# Fitting a minibinder to the loops of NSD3

This site on the histone-lysine N-methyltransferase NSD3 is built from loops, where acidic side chains and exposed backbone lie beside aromatic rings and hydrophobic patches. A binder must supply polar partners and nonpolar packing in close succession. Ours is a helical minibinder of 82 residues.

Target sequence: SNARKIKTEPKQMHEDYCFQCGDGGELVMCDKKDCPKAYHLLCLNLTQPPYGKWECPWHQCDECSSAAVSFCEFCPHSFCKDHEKGALVPSALEGRLCCSEHDPMAP

Starting binder: NPLAEEVRRLLERLGRIDRGRGASPEDIRRFGGYKRMFRMVERMLRERASLRSEEDMEQVRRLLELLRDMVIELIREVERRQ

Predicted structure:
């Protein structure tokens, strides 16, 4: 649209790569508002697409079933308010938060 | 950049091993994260204006070295389990 071109319309609503494995292909897309993450069915351990609106695993704490409030920017690890302490650190990549699994500086 | 080329080749090798043997869910997640990090580093290298300071260039080089070492170790881990 004309107005959206002037205001930098995004080419895609969702990422081109699976947030689990990093490869492209046929992806299911998270329906959570403003979440750009997409996944292969097999990476979600699913044999068929989710029904209706579907929220991806990034929105649930790794340690419990509570809503996540802190998010690793490199994989679906995420944490609720009670479990976020010490779980994520700023990375050398523009300060994006990373978990210990993806922190290049971790021992 | 020769180091970036090395990391890319290692990630391609890791992908071939993964497709051939069926990595665990944890391995797949680790691989995906490293691929994502590498894509960011490649973008940073293309955007030379953001890497004009010696400090920025050193941080990118250090990150590439760490990615190389982490991917090498992960390849060894996967091959040892096979």
């Amino acid at each position: 649209s004309n107005a959206r071109k002037i205001k930098t319309e995004p080419k895609q609503m969702h990422e081109d790569y699976c947030f689990q494995c990093g490869d492209g292909g046929e992806l299911v897309m998270c329906d959570k508002k403003d979440c750009p993450k997409a996944y292969h069915l097999l990476c979600l351990n699913l044999t068929q697409p989710p029904y209706g609106k579907w929220e991806c695993p990034w929105h649930q704490c790794d340690e419990c079933s509570s809503a996540a409030v802190s998010f690793c920017e490199f994989c679906p690890h995420s944490f609720c308010k009670d479990h976020e302490k010490g779980a994520l650190v700023p990375s050398a990549l523009e300060g994006r938060l990373c978990c210990s699994e993806h922190d290049p500086m971790a021992p | 950049n020769p180091l970036a080329e090395e990391v890319r080749r290692l990630l391609e090798r890791l992908g071939r091993i993964d497709r051939g043997r069926g990595a665990s869910p944890e391995d797949i997640r680790r691989f995906g994260g490293y691929k994502r990090m590498f894509r960011m580093v490649e973008r940073m290298l293309r955007e030379r204006a953001s890497l004009r300071s010696e400090e920025d260039m050193e941080q990118v080089r250090r990150l590439l070295e760490l990615l190389r070492d982490m991917v090498i170790e992960l390849i060894r881990e996967v091959e040892r389990r096979q």

All structures and binding changes here are computational predictions, not observations. Each variant is compared with the baseline, the best design so far.

## The second helix and its surroundings

Might E73R be expected to weaken binding? The binder's E73, in helix 3, has no steady target contact. Binding is predicted to improve, and E73R joins the baseline. The arginine finds no steady partner either, though its charge may suit this acidic site.

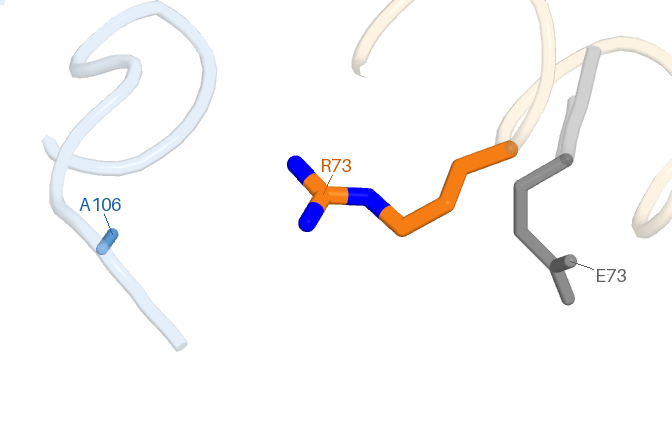
E73R near target A106, with the old side chain gray, the new one orange and target residues blue. Here and below, any dashes link polar atoms that lie close in one sampled model; a bond that most other predictions lack is treated as absent in the text.

How does Y34Q+R39V affect affinity? In helix 2, Y34 rests on target H102 and hydrogen-bonds to the backbone of target E101, while R39 lies against target Y17 and hydrogen-bonds to the backbone of target G22. Predicted affinity falls sharply. The model cannot place this variant reliably, and either substitution could be responsible.

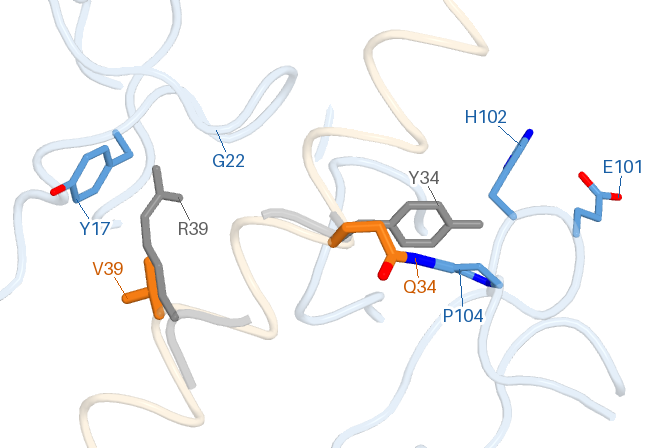
Y34Q+R39V with target Y17, G22, E101 and H102.

Which way would binding move with A49E+L63F? A49 sits in a loop with no lasting target contact, and L63, in helix 3, touches target A92 and L93. Upward, most likely, so both are kept. F63 meets the same partners and E49 has none. Binder R36 trades its salt bridge with target E15 for a hydrogen bond to the backbone of target F74, but neither substitution can claim the gain alone.

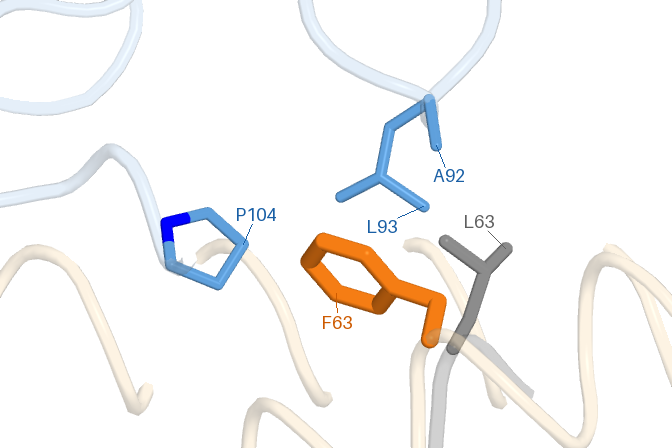
L63F with target A92, L93 and P104.

Is I17L+E54A harmful or helpful? Neither I17 in helix 1 nor E54 in helix 3 engages the target steadily. Harmful, the model suggests. The replacements make no steady contacts either, but binder R29 loses its salt bridge to target E101, so the effect may be indirect.

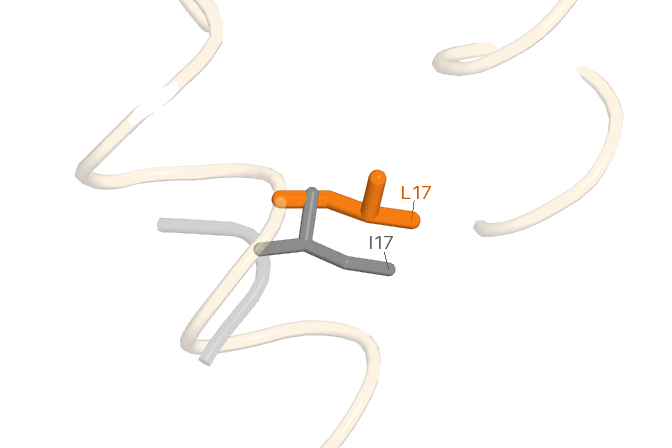
I17L, with no target residue close enough to draw.

## The face of helix 2

Does G33Y+R39V weaken the interaction? G33 grazes target F74 and H102, and R39 contacts target Y17 and G22. Yes, severely in the prediction, with no dependable bound arrangement. Tyrosine may crowd a tight spot, although losing R39 could also account for it.

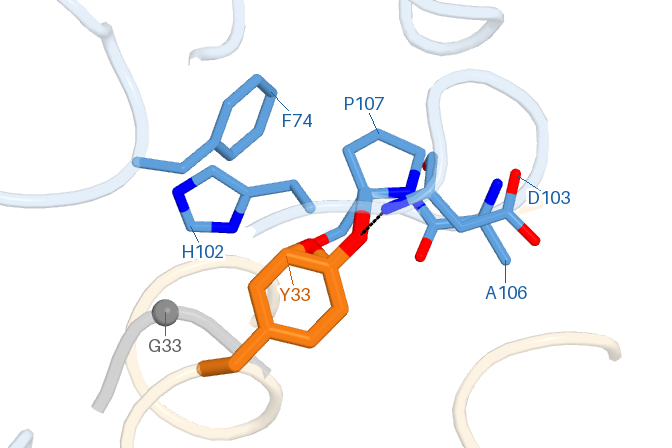
G33Y with target F74, H102 and D103.

Might K35N+R39N bind more poorly? Next to R39's contacts with target Y17 and G22, K35 forms a salt bridge with target D23, touches G22 and hydrogen-bonds to the backbone of target C21. Yes, much poorer binding is expected, and the placement becomes uncertain. Short, neutral asparagines probably cannot replace two long, positive side chains.

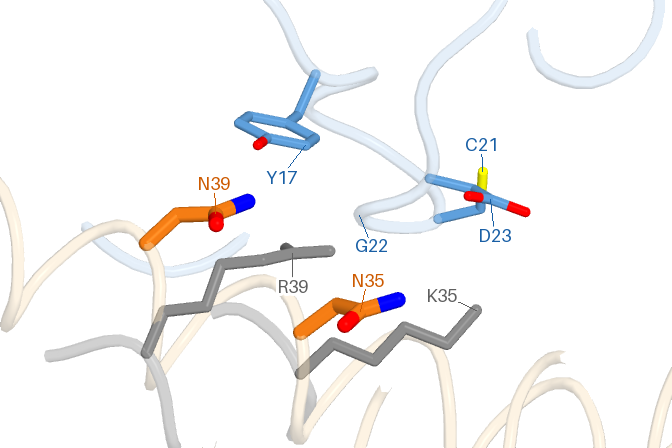
K35N+R39N with target Y17, C21, G22 and D23.

What does Y34M+R39V do to affinity? Y34 leans on target H102, and R39 reaches target Y17 and G22. Computed affinity drops steeply. Methionine only brushes H102 and valine has no steady partner, so both losses may contribute.

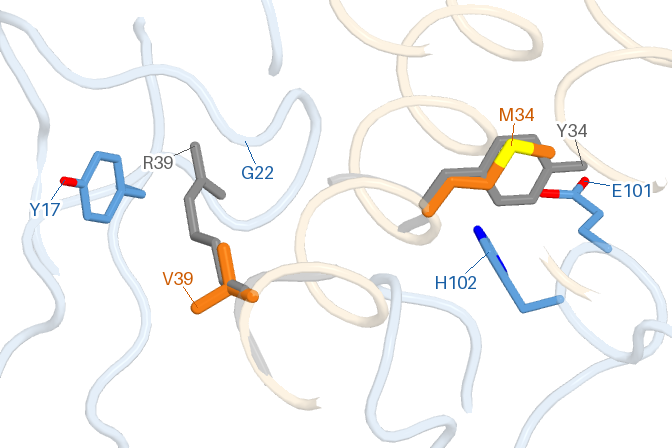
Y34M+R39V with target Y17, G22, E101 and H102.

Where would K35R+F63L take binding? K35 engages target C21, G22 and D23, while F63 lies on target A92 and L93. Downward, most likely. Leucine retains both partners, and arginine keeps the salt bridge but loses the hydrogen bond to C21. Lysine's geometry may matter as well as its charge, though the paired change leaves this open.

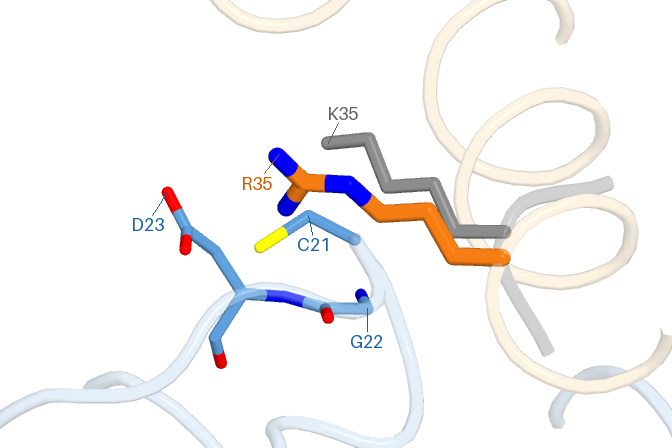
K35R with target C21, G22 and D23.

Does K35S help or harm? It replaces only the lysine that links target C21, G22 and D23. It is predicted to harm binding greatly. Serine holds none of those contacts, probably because it lacks both the reach and the charge.

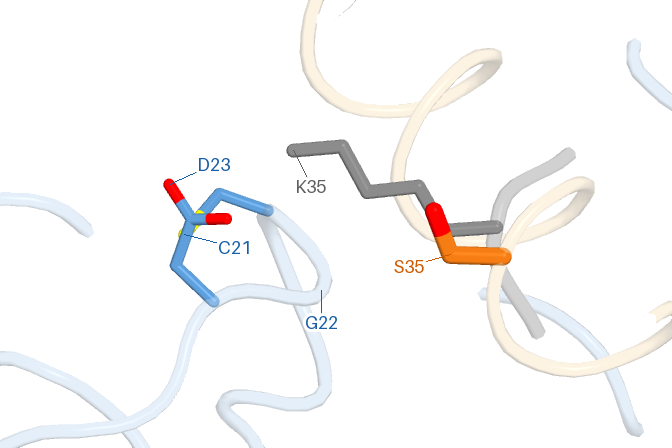
K35S with target C21, G22 and D23.

Does Y34L loosen the interaction? The tyrosine sits against target H102. Yes, the modelled interaction is far weaker. Leucine scarcely reaches the histidine, suggesting that a broad aromatic ring offers something a smaller aliphatic group cannot.

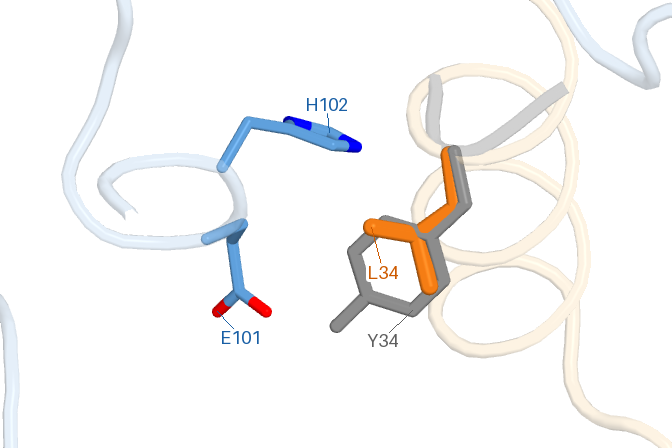
Y34L with target E101 and H102.

Should we expect poorer binding from G33W? The glycine lies just within reach of target F74 and H102. Yes, far poorer binding is expected. Tryptophan contacts target E101, H102 and D103, but the binder shifts, and its R29 leaves target C75 and P76. The new bulk seems to displace existing contacts.

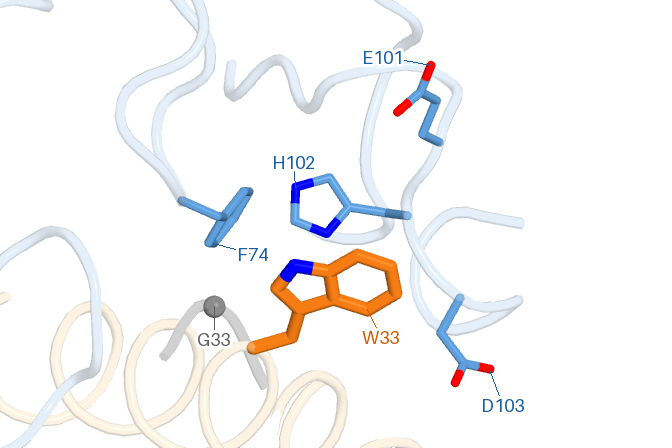
G33W with target F74, E101, H102 and D103.

What is the effect of R39T on affinity? The arginine touches target Y17 and bonds to the backbone of target G22. Predicted affinity decreases. Threonine holds neither contact and is presumably too short. The penalty is milder than for the pairs that changed R39, hinting that their other substitutions also cost something.

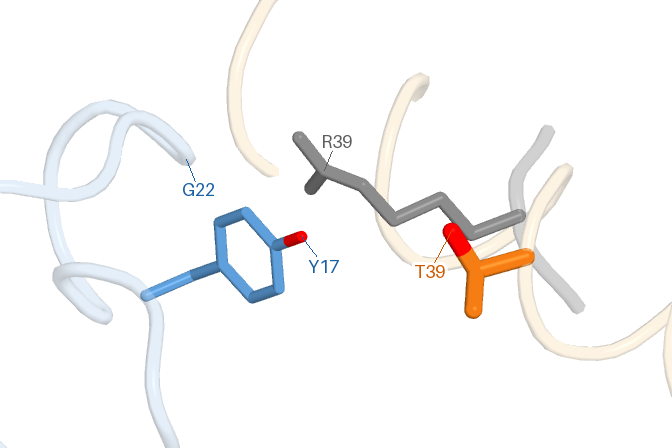
R39T with target Y17 and G22.

If the baseline acquires K35E+V41A, which way does binding go? K35 pairs with target D23, and V41, further along helix 2, skims target L93. Far downward, the model predicts, and it finds no reliable placement. Glutamate would probably repel D23, although V41A's share is unknown.

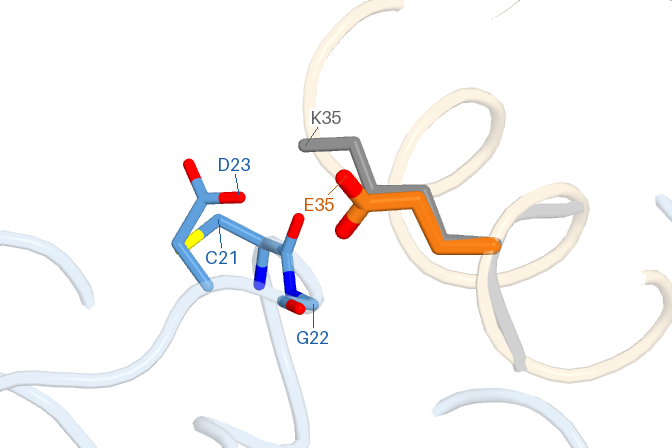
K35E, laid onto the baseline's pose, with target C21, G22 and D23.

Is G32A helpful or harmful? G32 lightly touches target Q20, C21, G22 and F74. Very harmful, by the prediction. Alanine presses on C21 and the binder moves, pulling its I28 off C21 and its R29 off target C75 and P76. Even a methyl group seems too large here.

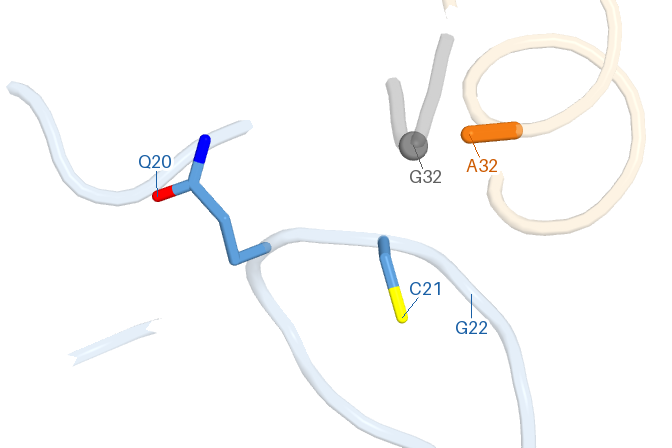
G32A with target Q20, C21 and G22.

## The binder's loops and third helix

Does S50I weaken the interaction? S50 is a loop residue without a steady target partner. Yes, it is predicted to weaken it greatly, leaving the bound position uncertain. Contacts do not explain this, though a bulky isoleucine might disturb the turn into helix 3.

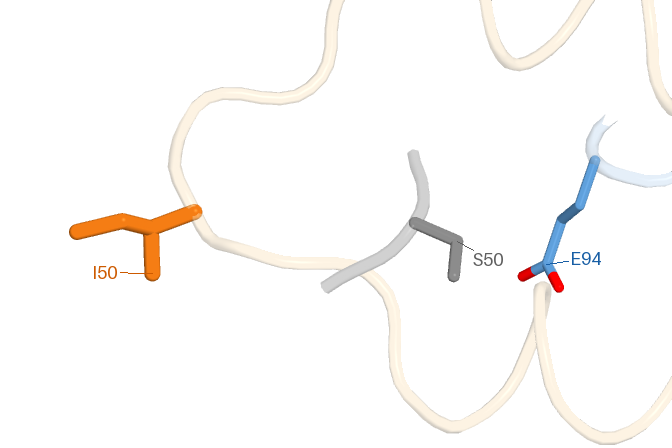
S50I, laid onto the baseline's pose, with target E94.

Might A23L+L66A bind less well? Binder A23 is in a loop with no regular target contact, and L66, in helix 3, meets target P104. No, it is predicted to bind better, and both enter the baseline. Alanine still touches P104 and L23 gains no partner, so the contacts offer no clear reason.

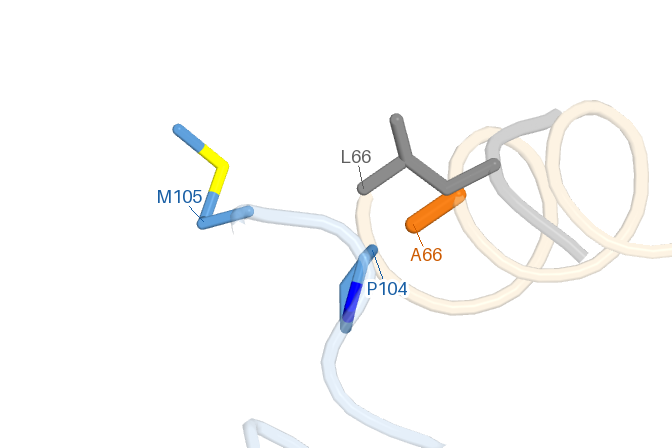
L66A with target P104 and M105.

How does affinity respond to Y34M+R73F? Y34 rests on target H102, while R73 just grazes target P104. Modelled affinity falls a long way. Neither replacement holds a contact, and binder R29 loses its bonds to target H77 and E101. This fits the earlier Y34 results, but removing R73's charge may contribute.

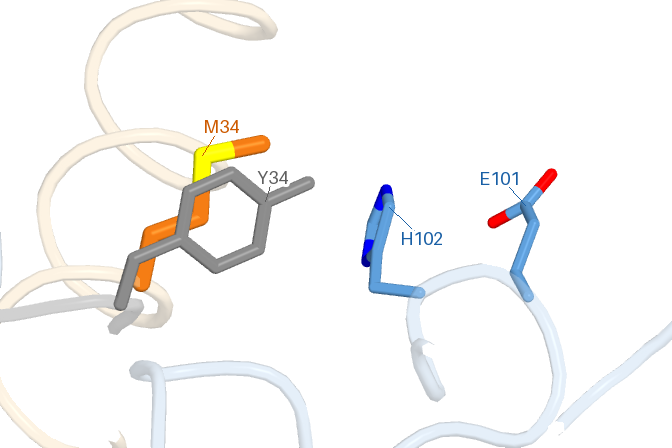
Y34M with target E101 and H102.

Which direction would F63A move binding? The phenylalanine lies against target A92 and L93. Upward, the model says, and F63A is kept. Alanine hardly touches either residue. Binder R29 gains a backbone hydrogen bond to target H102, and binder R36 regains its salt bridge with target E15 while giving up several bonds to the target backbone. Less bulk may let helix 2 settle differently.

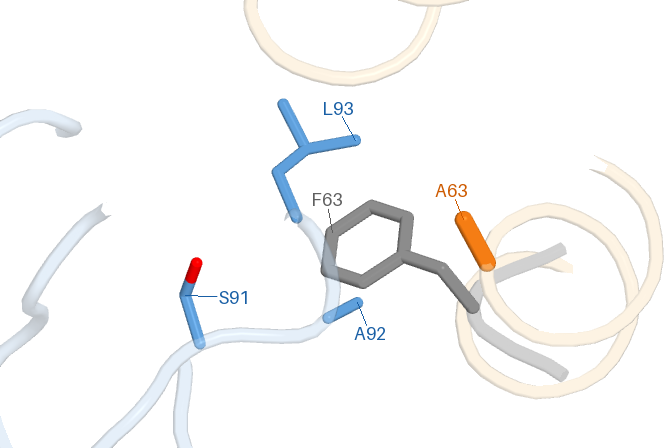
F63A with target S91, A92 and L93.

## What this target wants

The best design carries A23L+A49E+L63A+L66A+E73R relative to the start. It is predicted to bind far better, with a confidently modelled interface.

Final binder: NPLAEEVRRLLERLGRIDRGRGLSPEDIRRFGGYKRMFRMVERMLRERESLRSEEDMEQVRRALEALRDMVIRLIREVERRQ

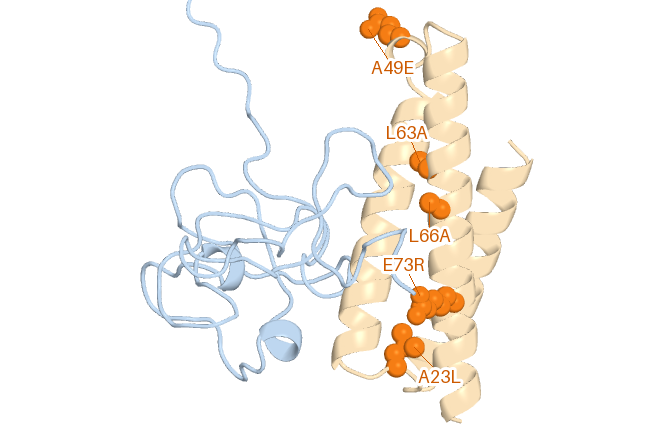
The final complex, with the target pale blue, the binder pale orange and the changed side chains as orange spheres.

The predictions favor an interface carried by helix 2. They call for lysine at binder position 35, facing target D23 and the C21 backbone, and arginine at 39, reaching target Y17 and G22. Position 34 does best with tyrosine against target H102, and positions 32 and 33 with glycine, which seems to allow a close approach.

Other contacts appear in the final model but were never tested by substitution. Binder R29 and R36 form salt bridges with target E101 and E15, respectively, while binder M37 and M40 cover target F74.

Helix 3 looks more adaptable: the predictions favor arginine at 73 and alanine at 63, and accept alanine at 66. They argue against adding bulk at the two glycines, shortening or reversing the charge of K35, shortening R39, or swapping Y34 for an aliphatic residue. They also caution against treating a residue without target contacts, such as S50, as free to change.